# Shaping a minibinder against a lipid A deacylase

A glutamate stands out at the edge of this binding site, a negative charge beside strands rich in leucine, phenylalanine and glycine. It belongs to the target, a lipid A deacylase from Comamonadaceae, and a 64-residue minibinder lays two helices across those strands.

Target sequence: MMKTRNLAPLAAAAMLLLSTLPAHALDLTPSGVEVIGGPGRQGTAQAGAGLLWDWSWRSQHAFLITGQTELILTQWRYDAVNGGKDSLQQITLLPMFRFVPEEGRSPFFLELGIGATYLTQHFETPHKEFGSQWNFYDTLGGGYRFGTRGEHEVGLRLLHVSNAGLKKPNPGDEFLLLRYAYRF

Starting binder: PTEEQKIGLEAIDLMQDFYDARRDNMADSLSDAGYDPRLIKLVFGTMTFMIKGTKKALKEDVLQ

Backbone model:
Amino acid sequence: MMKTRNLAPLAAAAMLLLSTLPAHALDLTPSGVEVIGGPGRQGTAQAGAGLLWDWSWRSQHAFLITGQTELILTQWRYDAVNGGKDSLQQITLLPMFRFVPEEGRSPFFLELGIGATYLTQHFETPHKEFGSQWNFYDTLGGGYRFGTRGEHEVGLRLLHVSNAGLKKPNPGDEFLLLRYAYRF
Amino acid sequence: PTEEQKIGLEAIDLMQDFYDARRDNMADSLSDAGYDPRLIKLVFGTMTFMIKGTKKALKEDVLQ
């Protein structure tokens, strides 16, 4: 039983103040969705889906430079140490910079990002072991936009996952990923 | 070159370095896994082309 010393008025005031914030200032509506997957090394593979939030920031030159934040959930499937298959989920928060030629008019783009990623269990195969469930998610990608609004994207990403030597062992892994995205 | 052009040149160099460090090992891994050599060549050829083309365009812009 909690005996509140004037906490109800404070909670009510906080809720009232929050209700006055403009909806668009707190709008976490995603800009789009993606599906992504492909092989890694030594028989490991992953596939999954993600949400995109496009940045309003941009820098206009011979290239348009902008980006998006991605929240990605993938499942890895790999050889278990004692035979058979094992799996884990990977949860990634990824700021991704994007470079679009022809001052943004090109349907082609390159992108580069470094994010944080979490593996839901200890990754171990007969070939290697990650010393940490927290890792960096380093990726270089590129692709092509199409549709009347450029709303469809297909692309490739080369992904490196490691903890940068912060915990041993740290052999890392690389994935070559095929990506499709759709912006609402 | 302008500061924005310097940033772009540094970014493309970083992209090139990332790719170069991993391209051959990843291609070999896919070959060992039994993927079609023509598909491997197409994928990495496409990535190489996009990096090279971006790099050329940016260098030409700097020379303007």

All structures here are computed, and every effect on binding is a prediction that no experiment has checked. Each mutant is made from the best design so far and compared with it. The glutamate is target Glu174; residues belong to the binder unless assigned to the target.

## Two helices across the strands

What happens when the first helix takes p.Ile12Leu and p.Arg22Val?

Prediction: Affinity is expected to fall sharply, and the mutant cannot be placed reliably on the target. Ile12 only grazes target Leu110, whereas Arg22 lies against target His160 and Glu174. Valine lacks arginine's reach and charge, a plausible cost, though the two substitutions are not separated.

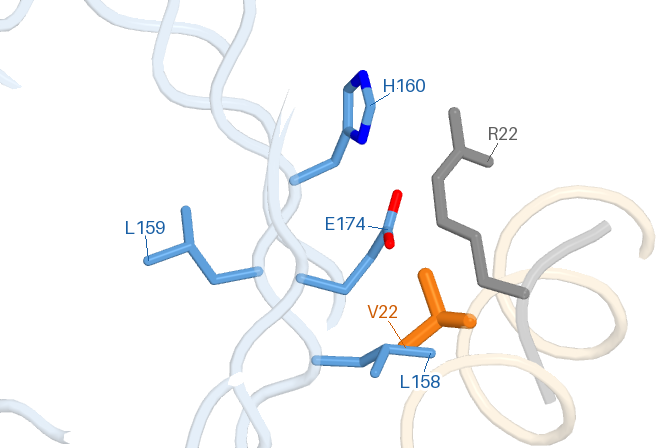
Binder p.Arg22Val overlaid on the earlier pose near target His160 and Glu174, with the old side chain gray, the new one orange and target residues blue. Dashes in these pictures mark polar contacts in a single prediction; a bond that most other predictions lack is treated as absent in the text.

How do p.Met26Tyr and p.Ser31Lys fare, farther along that helix?

Prediction: Modelled binding is essentially unchanged, and the starting design stays. Tyr26 hydrogen-bonds to the backbone of target Leu159 and His160 but gives up methionine's contacts with target Gly40 and Leu176, so gains and losses may cancel. Position 31 has no steady partner either way.

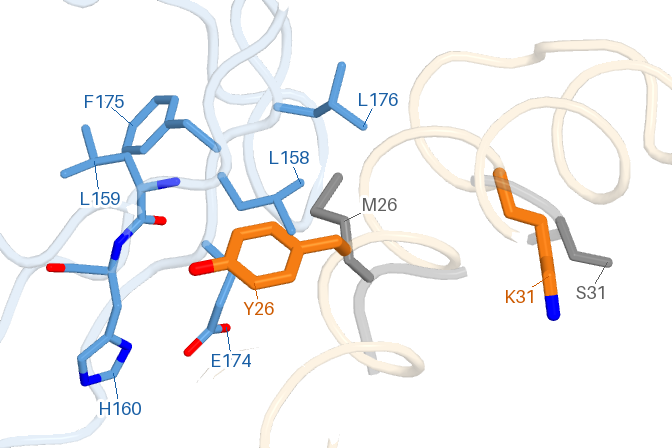
Binder p.Met26Tyr and p.Ser31Lys, with the old binder overlaid on the new pose and target Leu159, His160 and Leu176 drawn.

What if p.Glu4Ala in the first helix joins p.Met50Phe and p.Asp61Glu in the second?

Prediction: The mutant comes out far behind, with no dependable bound arrangement. The original residues touch target His61, Gly142 and Ala62, respectively. A rigid ring may fit poorly where methionine can bend, but any of the three could be responsible.

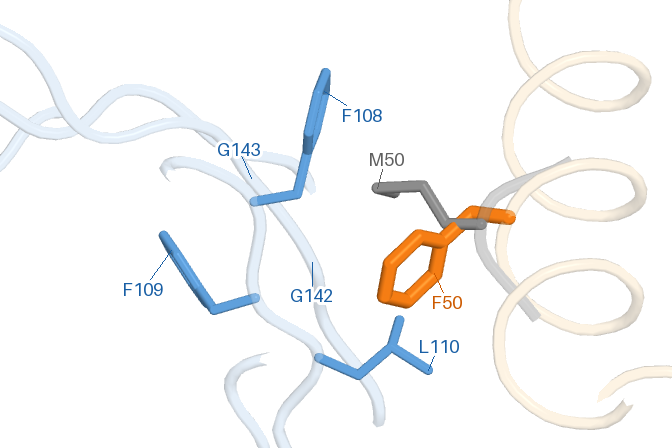
Binder p.Met50Phe overlaid on the earlier pose near target Leu110 and Gly142.

What does p.Thr54Ser do in the second helix?

Prediction: Computed affinity decreases greatly, and the binder's placement becomes uncertain. Thr54 rests against target Leu110. Serine lacks only its methyl group, which suggests that this small nonpolar contact matters in the starting design.

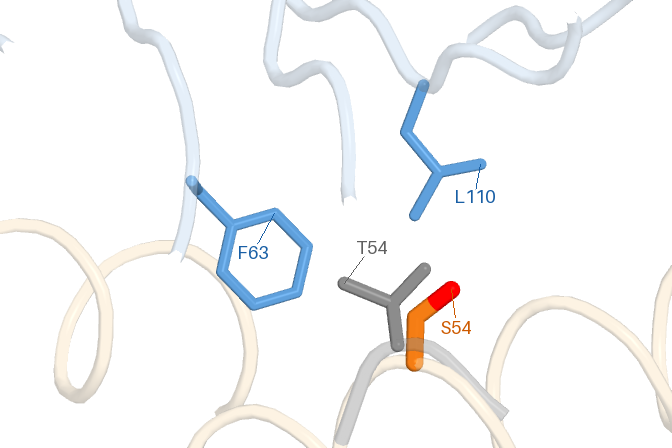
Binder p.Thr54Ser overlaid on the earlier pose beside target Phe63 and Leu110.

And an aromatic ring on each helix, through p.Met26Phe and p.Met47Phe?

Prediction: Modelled binding is improved, and both substitutions are carried forward. Met47 only brushes the strands, while Phe47 settles against target Gly141, Leu156 and Leu158. Glycine has no side chain, so it may leave room for the ring. Phe26 trades target Gly40 and Leu176 for Leu159. The gain belongs to the pair.

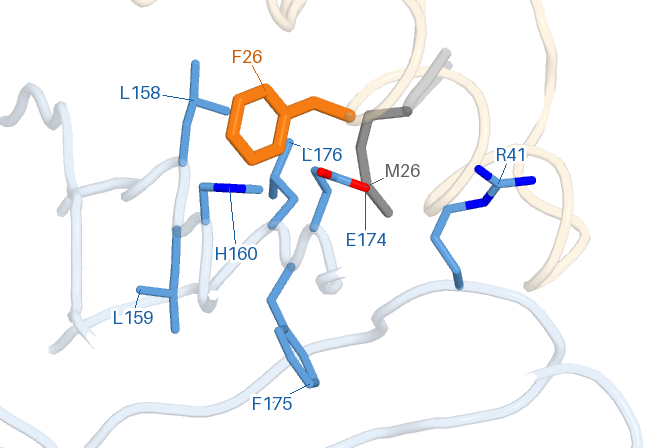
Binder p.Met26Phe beside target Leu158, Leu159, Glu174 and Phe175.

## The aromatic patch and the glutamate edge

Where do p.Gly8Tyr, p.Phe47Arg and p.Ala57Glu, spread over both helices, leave the design?

Prediction: The mutant comes out behind. Tyr8 reaches target Phe63, but Glu57 loses alanine's contact with that ring, and Arg47 finds no lasting partner. Charges probably suit these oily surfaces poorly, even though Asp28 gains a salt bridge to target Arg41 elsewhere.

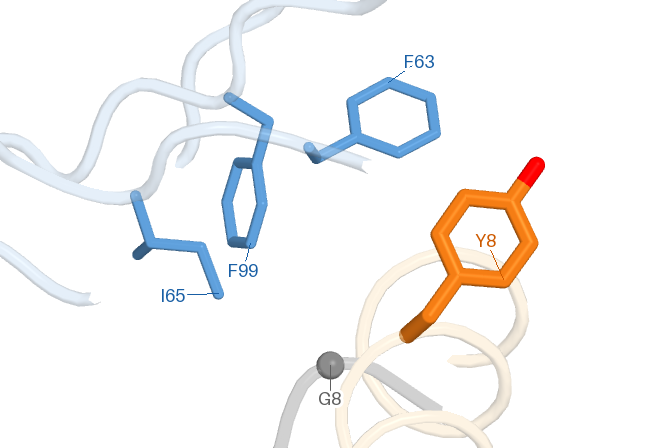
Binder p.Gly8Tyr near target Phe63, Ile65 and Phe99.

How does the first helix respond to p.Asn25Tyr?

Prediction: Expected affinity drops steeply. Both side chains touch target Glu174, so the ring adds no partner, while Phe44 loses target Leu176. Extra bulk at this polar edge may shift the binder.

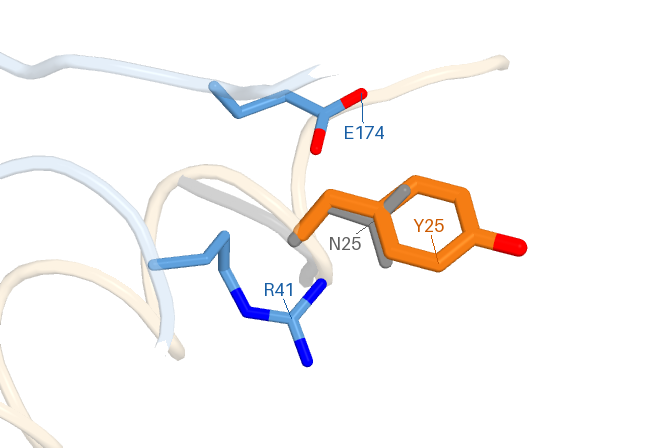
Binder p.Asn25Tyr beside target Arg41 and Glu174.

What follows from pairing p.Ala11Leu, in the first helix, with p.Thr54Ser?

Prediction: Computed affinity increases, and both are kept. Ala11 touches only target Phe99, whereas the longer leucine also reaches target Phe97. Ser54 keeps target Phe63 but loses Leu110. Since serine alone fares badly in the starting design, leucine is the likelier contributor, though the background has changed too.

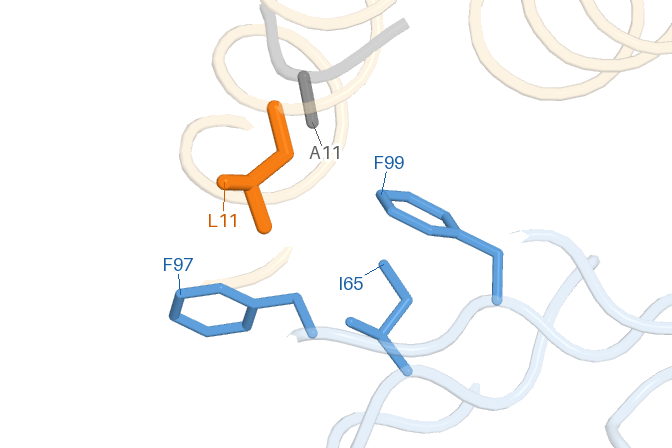
Binder p.Ala11Leu beside target Ile65, Phe97 and Phe99.

Suppose one side chain grows on each helix, with p.Asn25Met and p.Ala57Phe?

Prediction: Modelled binding is strongly reduced. Met25 still meets target Glu174 but lacks asparagine's polar amide, and Phe57 touches target Ala62 in place of Phe63. Position 25 may prefer something small and polar, as the tyrosine result also suggests.

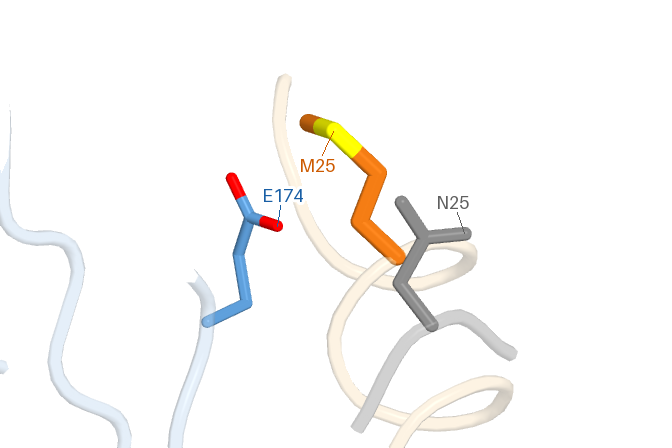
Binder p.Asn25Met beside target Glu174.

What if p.Leu11Ala and p.Phe26Met restore two starting residues?

Prediction: This mutant finishes far behind. Ala11 no longer reaches target Phe97, and Met26 lacks the ring's contacts with target His160 and Phe175. Thinner packing at two separate points on the first helix probably explains the loss.

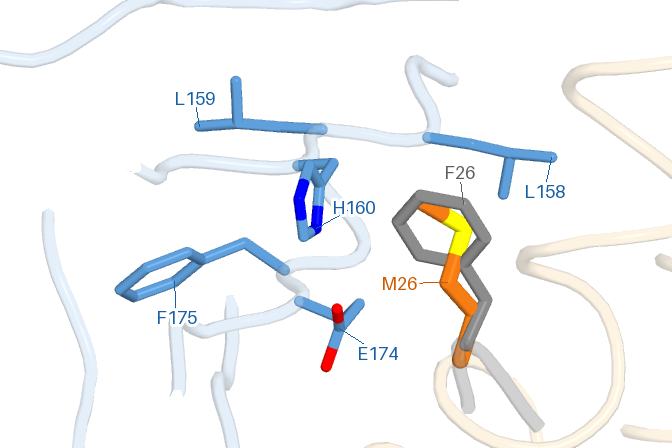
Binder p.Phe26Met near target Leu158, His160 and Phe175.

How about p.Ala33Met, at the end of the first helix?

Prediction: Computed affinity decreases sharply. Methionine keeps alanine's contact with target Pro39 and adds target Gly40. These contacts do not explain the result, which shows that touching more of the target need not help.

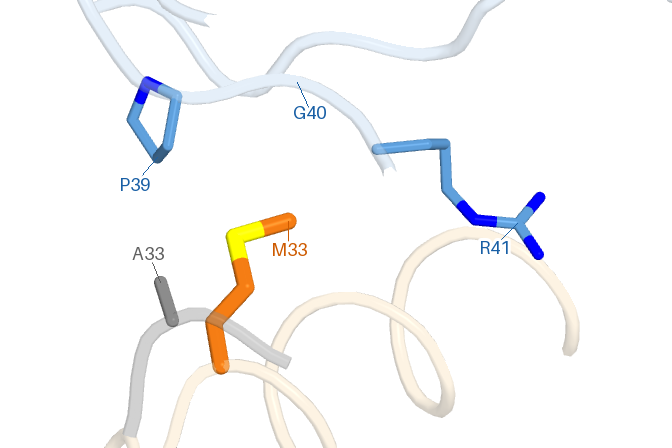
Binder p.Ala33Met near target Pro39, Gly40 and Arg41, with the old binder overlaid on the new pose.

## The middle of the sheet

What is the effect of p.Tyr19Pro, midway along the first helix?

Prediction: Expected binding is greatly reduced, and no trustworthy complex emerges. Tyr19 covers target Leu140 and Leu158. Proline removes that aromatic surface and cannot donate the backbone hydrogen bond a helix needs, so it probably disturbs both packing and shape.

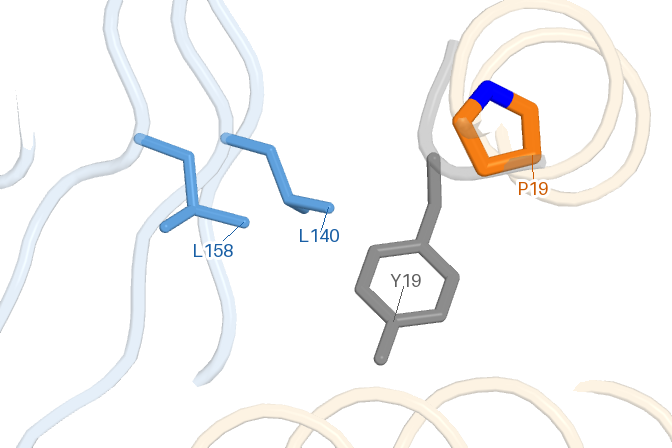
Binder p.Tyr19Pro overlaid on the earlier pose beside target Leu140 and Leu158.

How do p.Phe26Tyr, p.Phe47Met and p.Ser54Thr behave together?

Prediction: They come out far behind the best design so far. Tyr26 again hydrogen-bonds to the target backbone, and Thr54 regains target Leu110, but Met47 loses target Gly141 and Leu156. The missing ring at 47 is a reasonable suspect, although it is not tested alone.

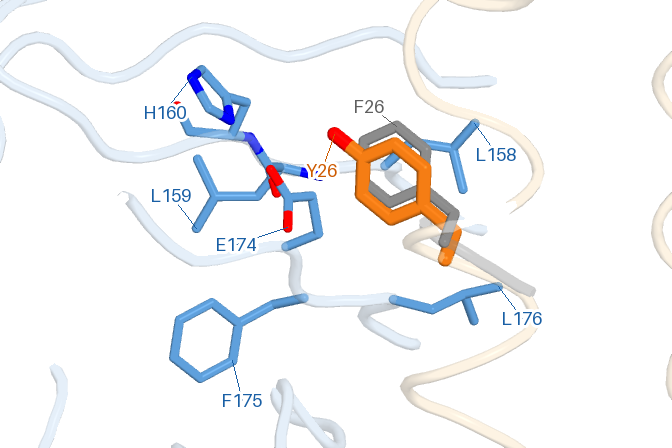
Binder p.Phe26Tyr beside target Leu159, His160 and Glu174.

What comes of p.Met15Tyr with p.Phe18Val, about one helical turn apart?

Prediction: Modelled affinity decreases by a wide margin. Tyr15 gains a hydrogen bond to the backbone of target Gly141 but loses target Phe99. Phe18 spans target Asp138, Thr139, Leu140 and His160, of which valine retains only Leu140. The lost coverage seems to outweigh the new polar contacts, including a salt bridge from Arg22 to target Asp138.

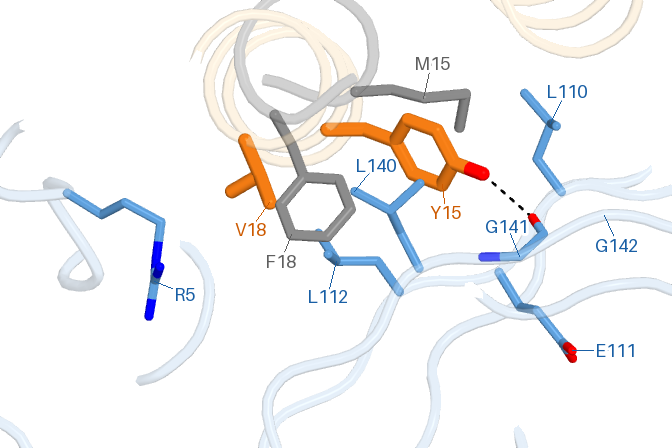
Binder p.Met15Tyr and p.Phe18Val near target Leu110, Leu112, Leu140 and Gly141.

## The rims of the site

What does p.Ser29Val change, late in the first helix?

Prediction: Computed binding is improved, and valine is retained. Ser29 touches target Gly40 and hydrogen-bonds to the backbone of target Glu174. Valine gives up that bond but nestles among target Pro39, Gly40, Arg41 and Glu174. Its compact, branched shape apparently fits well enough to offset other losses, including Asp32's salt bridge to target Arg41.

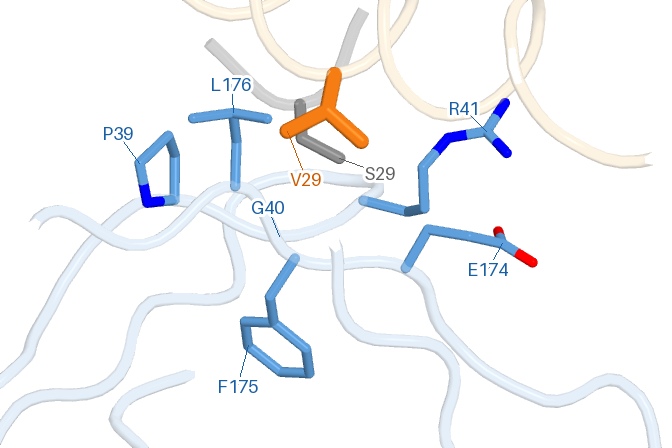
Binder p.Ser29Val beside target Pro39, Gly40, Arg41 and Glu174.

And if neighbouring turns take p.Phe26Met and p.Val29Ser?

Prediction: A large decrease in affinity is expected. Ser29 recovers its hydrogen bond but loses target Pro39 and Arg41, while Met26 loses target Phe175. This again suggests that close packing is worth more here than the bond.

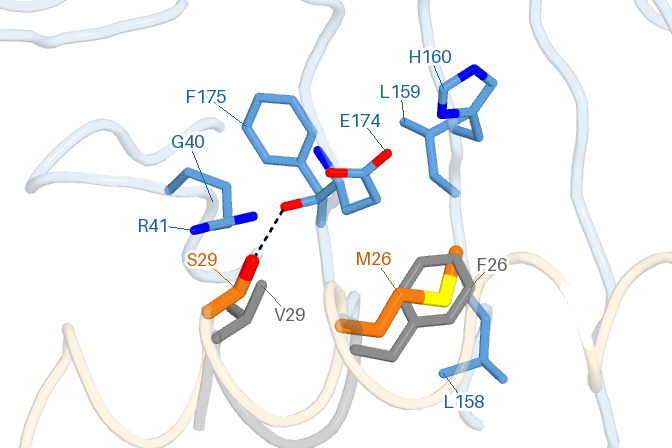
Binder p.Phe26Met and p.Val29Ser near target Gly40, Arg41, Glu174 and Phe175.

What results from p.Glu4Arg and p.Leu14Ala in the first helix, plus p.Phe44Tyr in the second?

Prediction: Modelled binding is much reduced. Glu4 hydrogen-bonds to target Ser59 and His61, which arginine merely skims. Ala14 loses leucine's contact with target Leu10, and Tyr44 loses phenylalanine's with target Leu158, perhaps because a hydroxyl suits that oily spot poorly. Each loss could contribute.

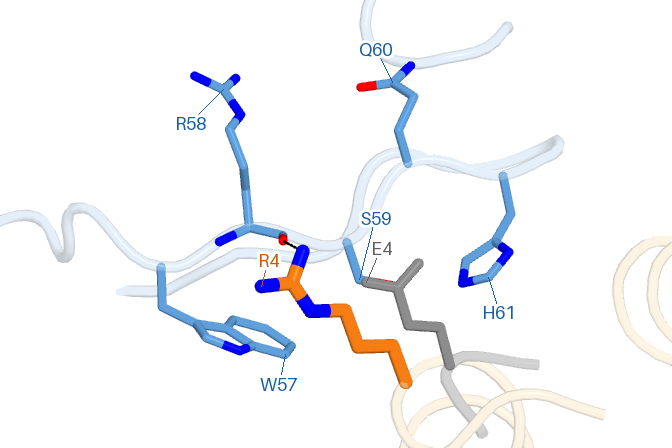
Binder p.Glu4Arg near target Trp57, Ser59 and His61.

How does p.Tyr35Phe in the connecting loop combine with p.Lys41Asp and p.Ser54Thr in the second helix?

Prediction: The mutant comes out ahead, and all three are kept. Thr54 holds serine's contact with target Phe63 and adds target Phe99, while neither Phe35 nor Asp41 steadily touches the target. The restored methyl group offers the most visible explanation, but indirect effects of the other two remain possible.

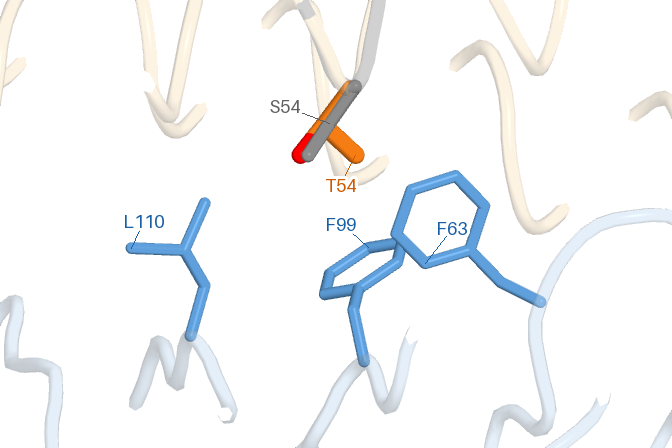
Binder p.Ser54Thr beside target Phe63, Phe99 and Leu110.

## The whole interface

That mutant is the best design overall, far ahead of the start in the prediction and with a confidently modelled interface. It carries p.Ala11Leu, p.Met26Phe, p.Ser29Val, p.Tyr35Phe, p.Lys41Asp and p.Met47Phe, with position 54 back at threonine.

Final binder: PTEEQKIGLELIDLMQDFYDARRDNFADVLSDAGFDPRLIDLVFGTFTFMIKGTKKALKEDVLQ

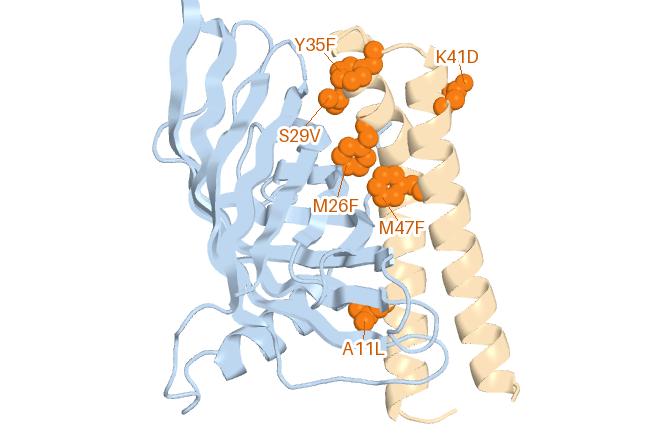
The whole final complex, with the target pale blue, the binder pale orange and side chains that differ from the start as orange spheres.

What, then, does this target want? The predictions favor a continuous nonpolar face. Leu11 meets target Phe97 and Phe99; Met15, Phe18, Tyr19 and Phe47 cover the middle around target Leu140; and Phe26 and Phe44 lie against target Leu158. Small branched residues suit the rims, with Val29 beside target Pro39 and Thr54 beside target Phe63. Of the gains, only Val29's is isolated by a single substitution.

The favored designs also keep polar side chains at the edges: Glu4 by target Ser59, and Arg22 and Asn25 by target Glu174. The predictions argue against proline at 19 and extra bulk at 25 or 33. More tentatively, since the evidence comes from combined substitutions, they disfavor charges at 47 and 57, and giving up the rings at 18, 26 or 47.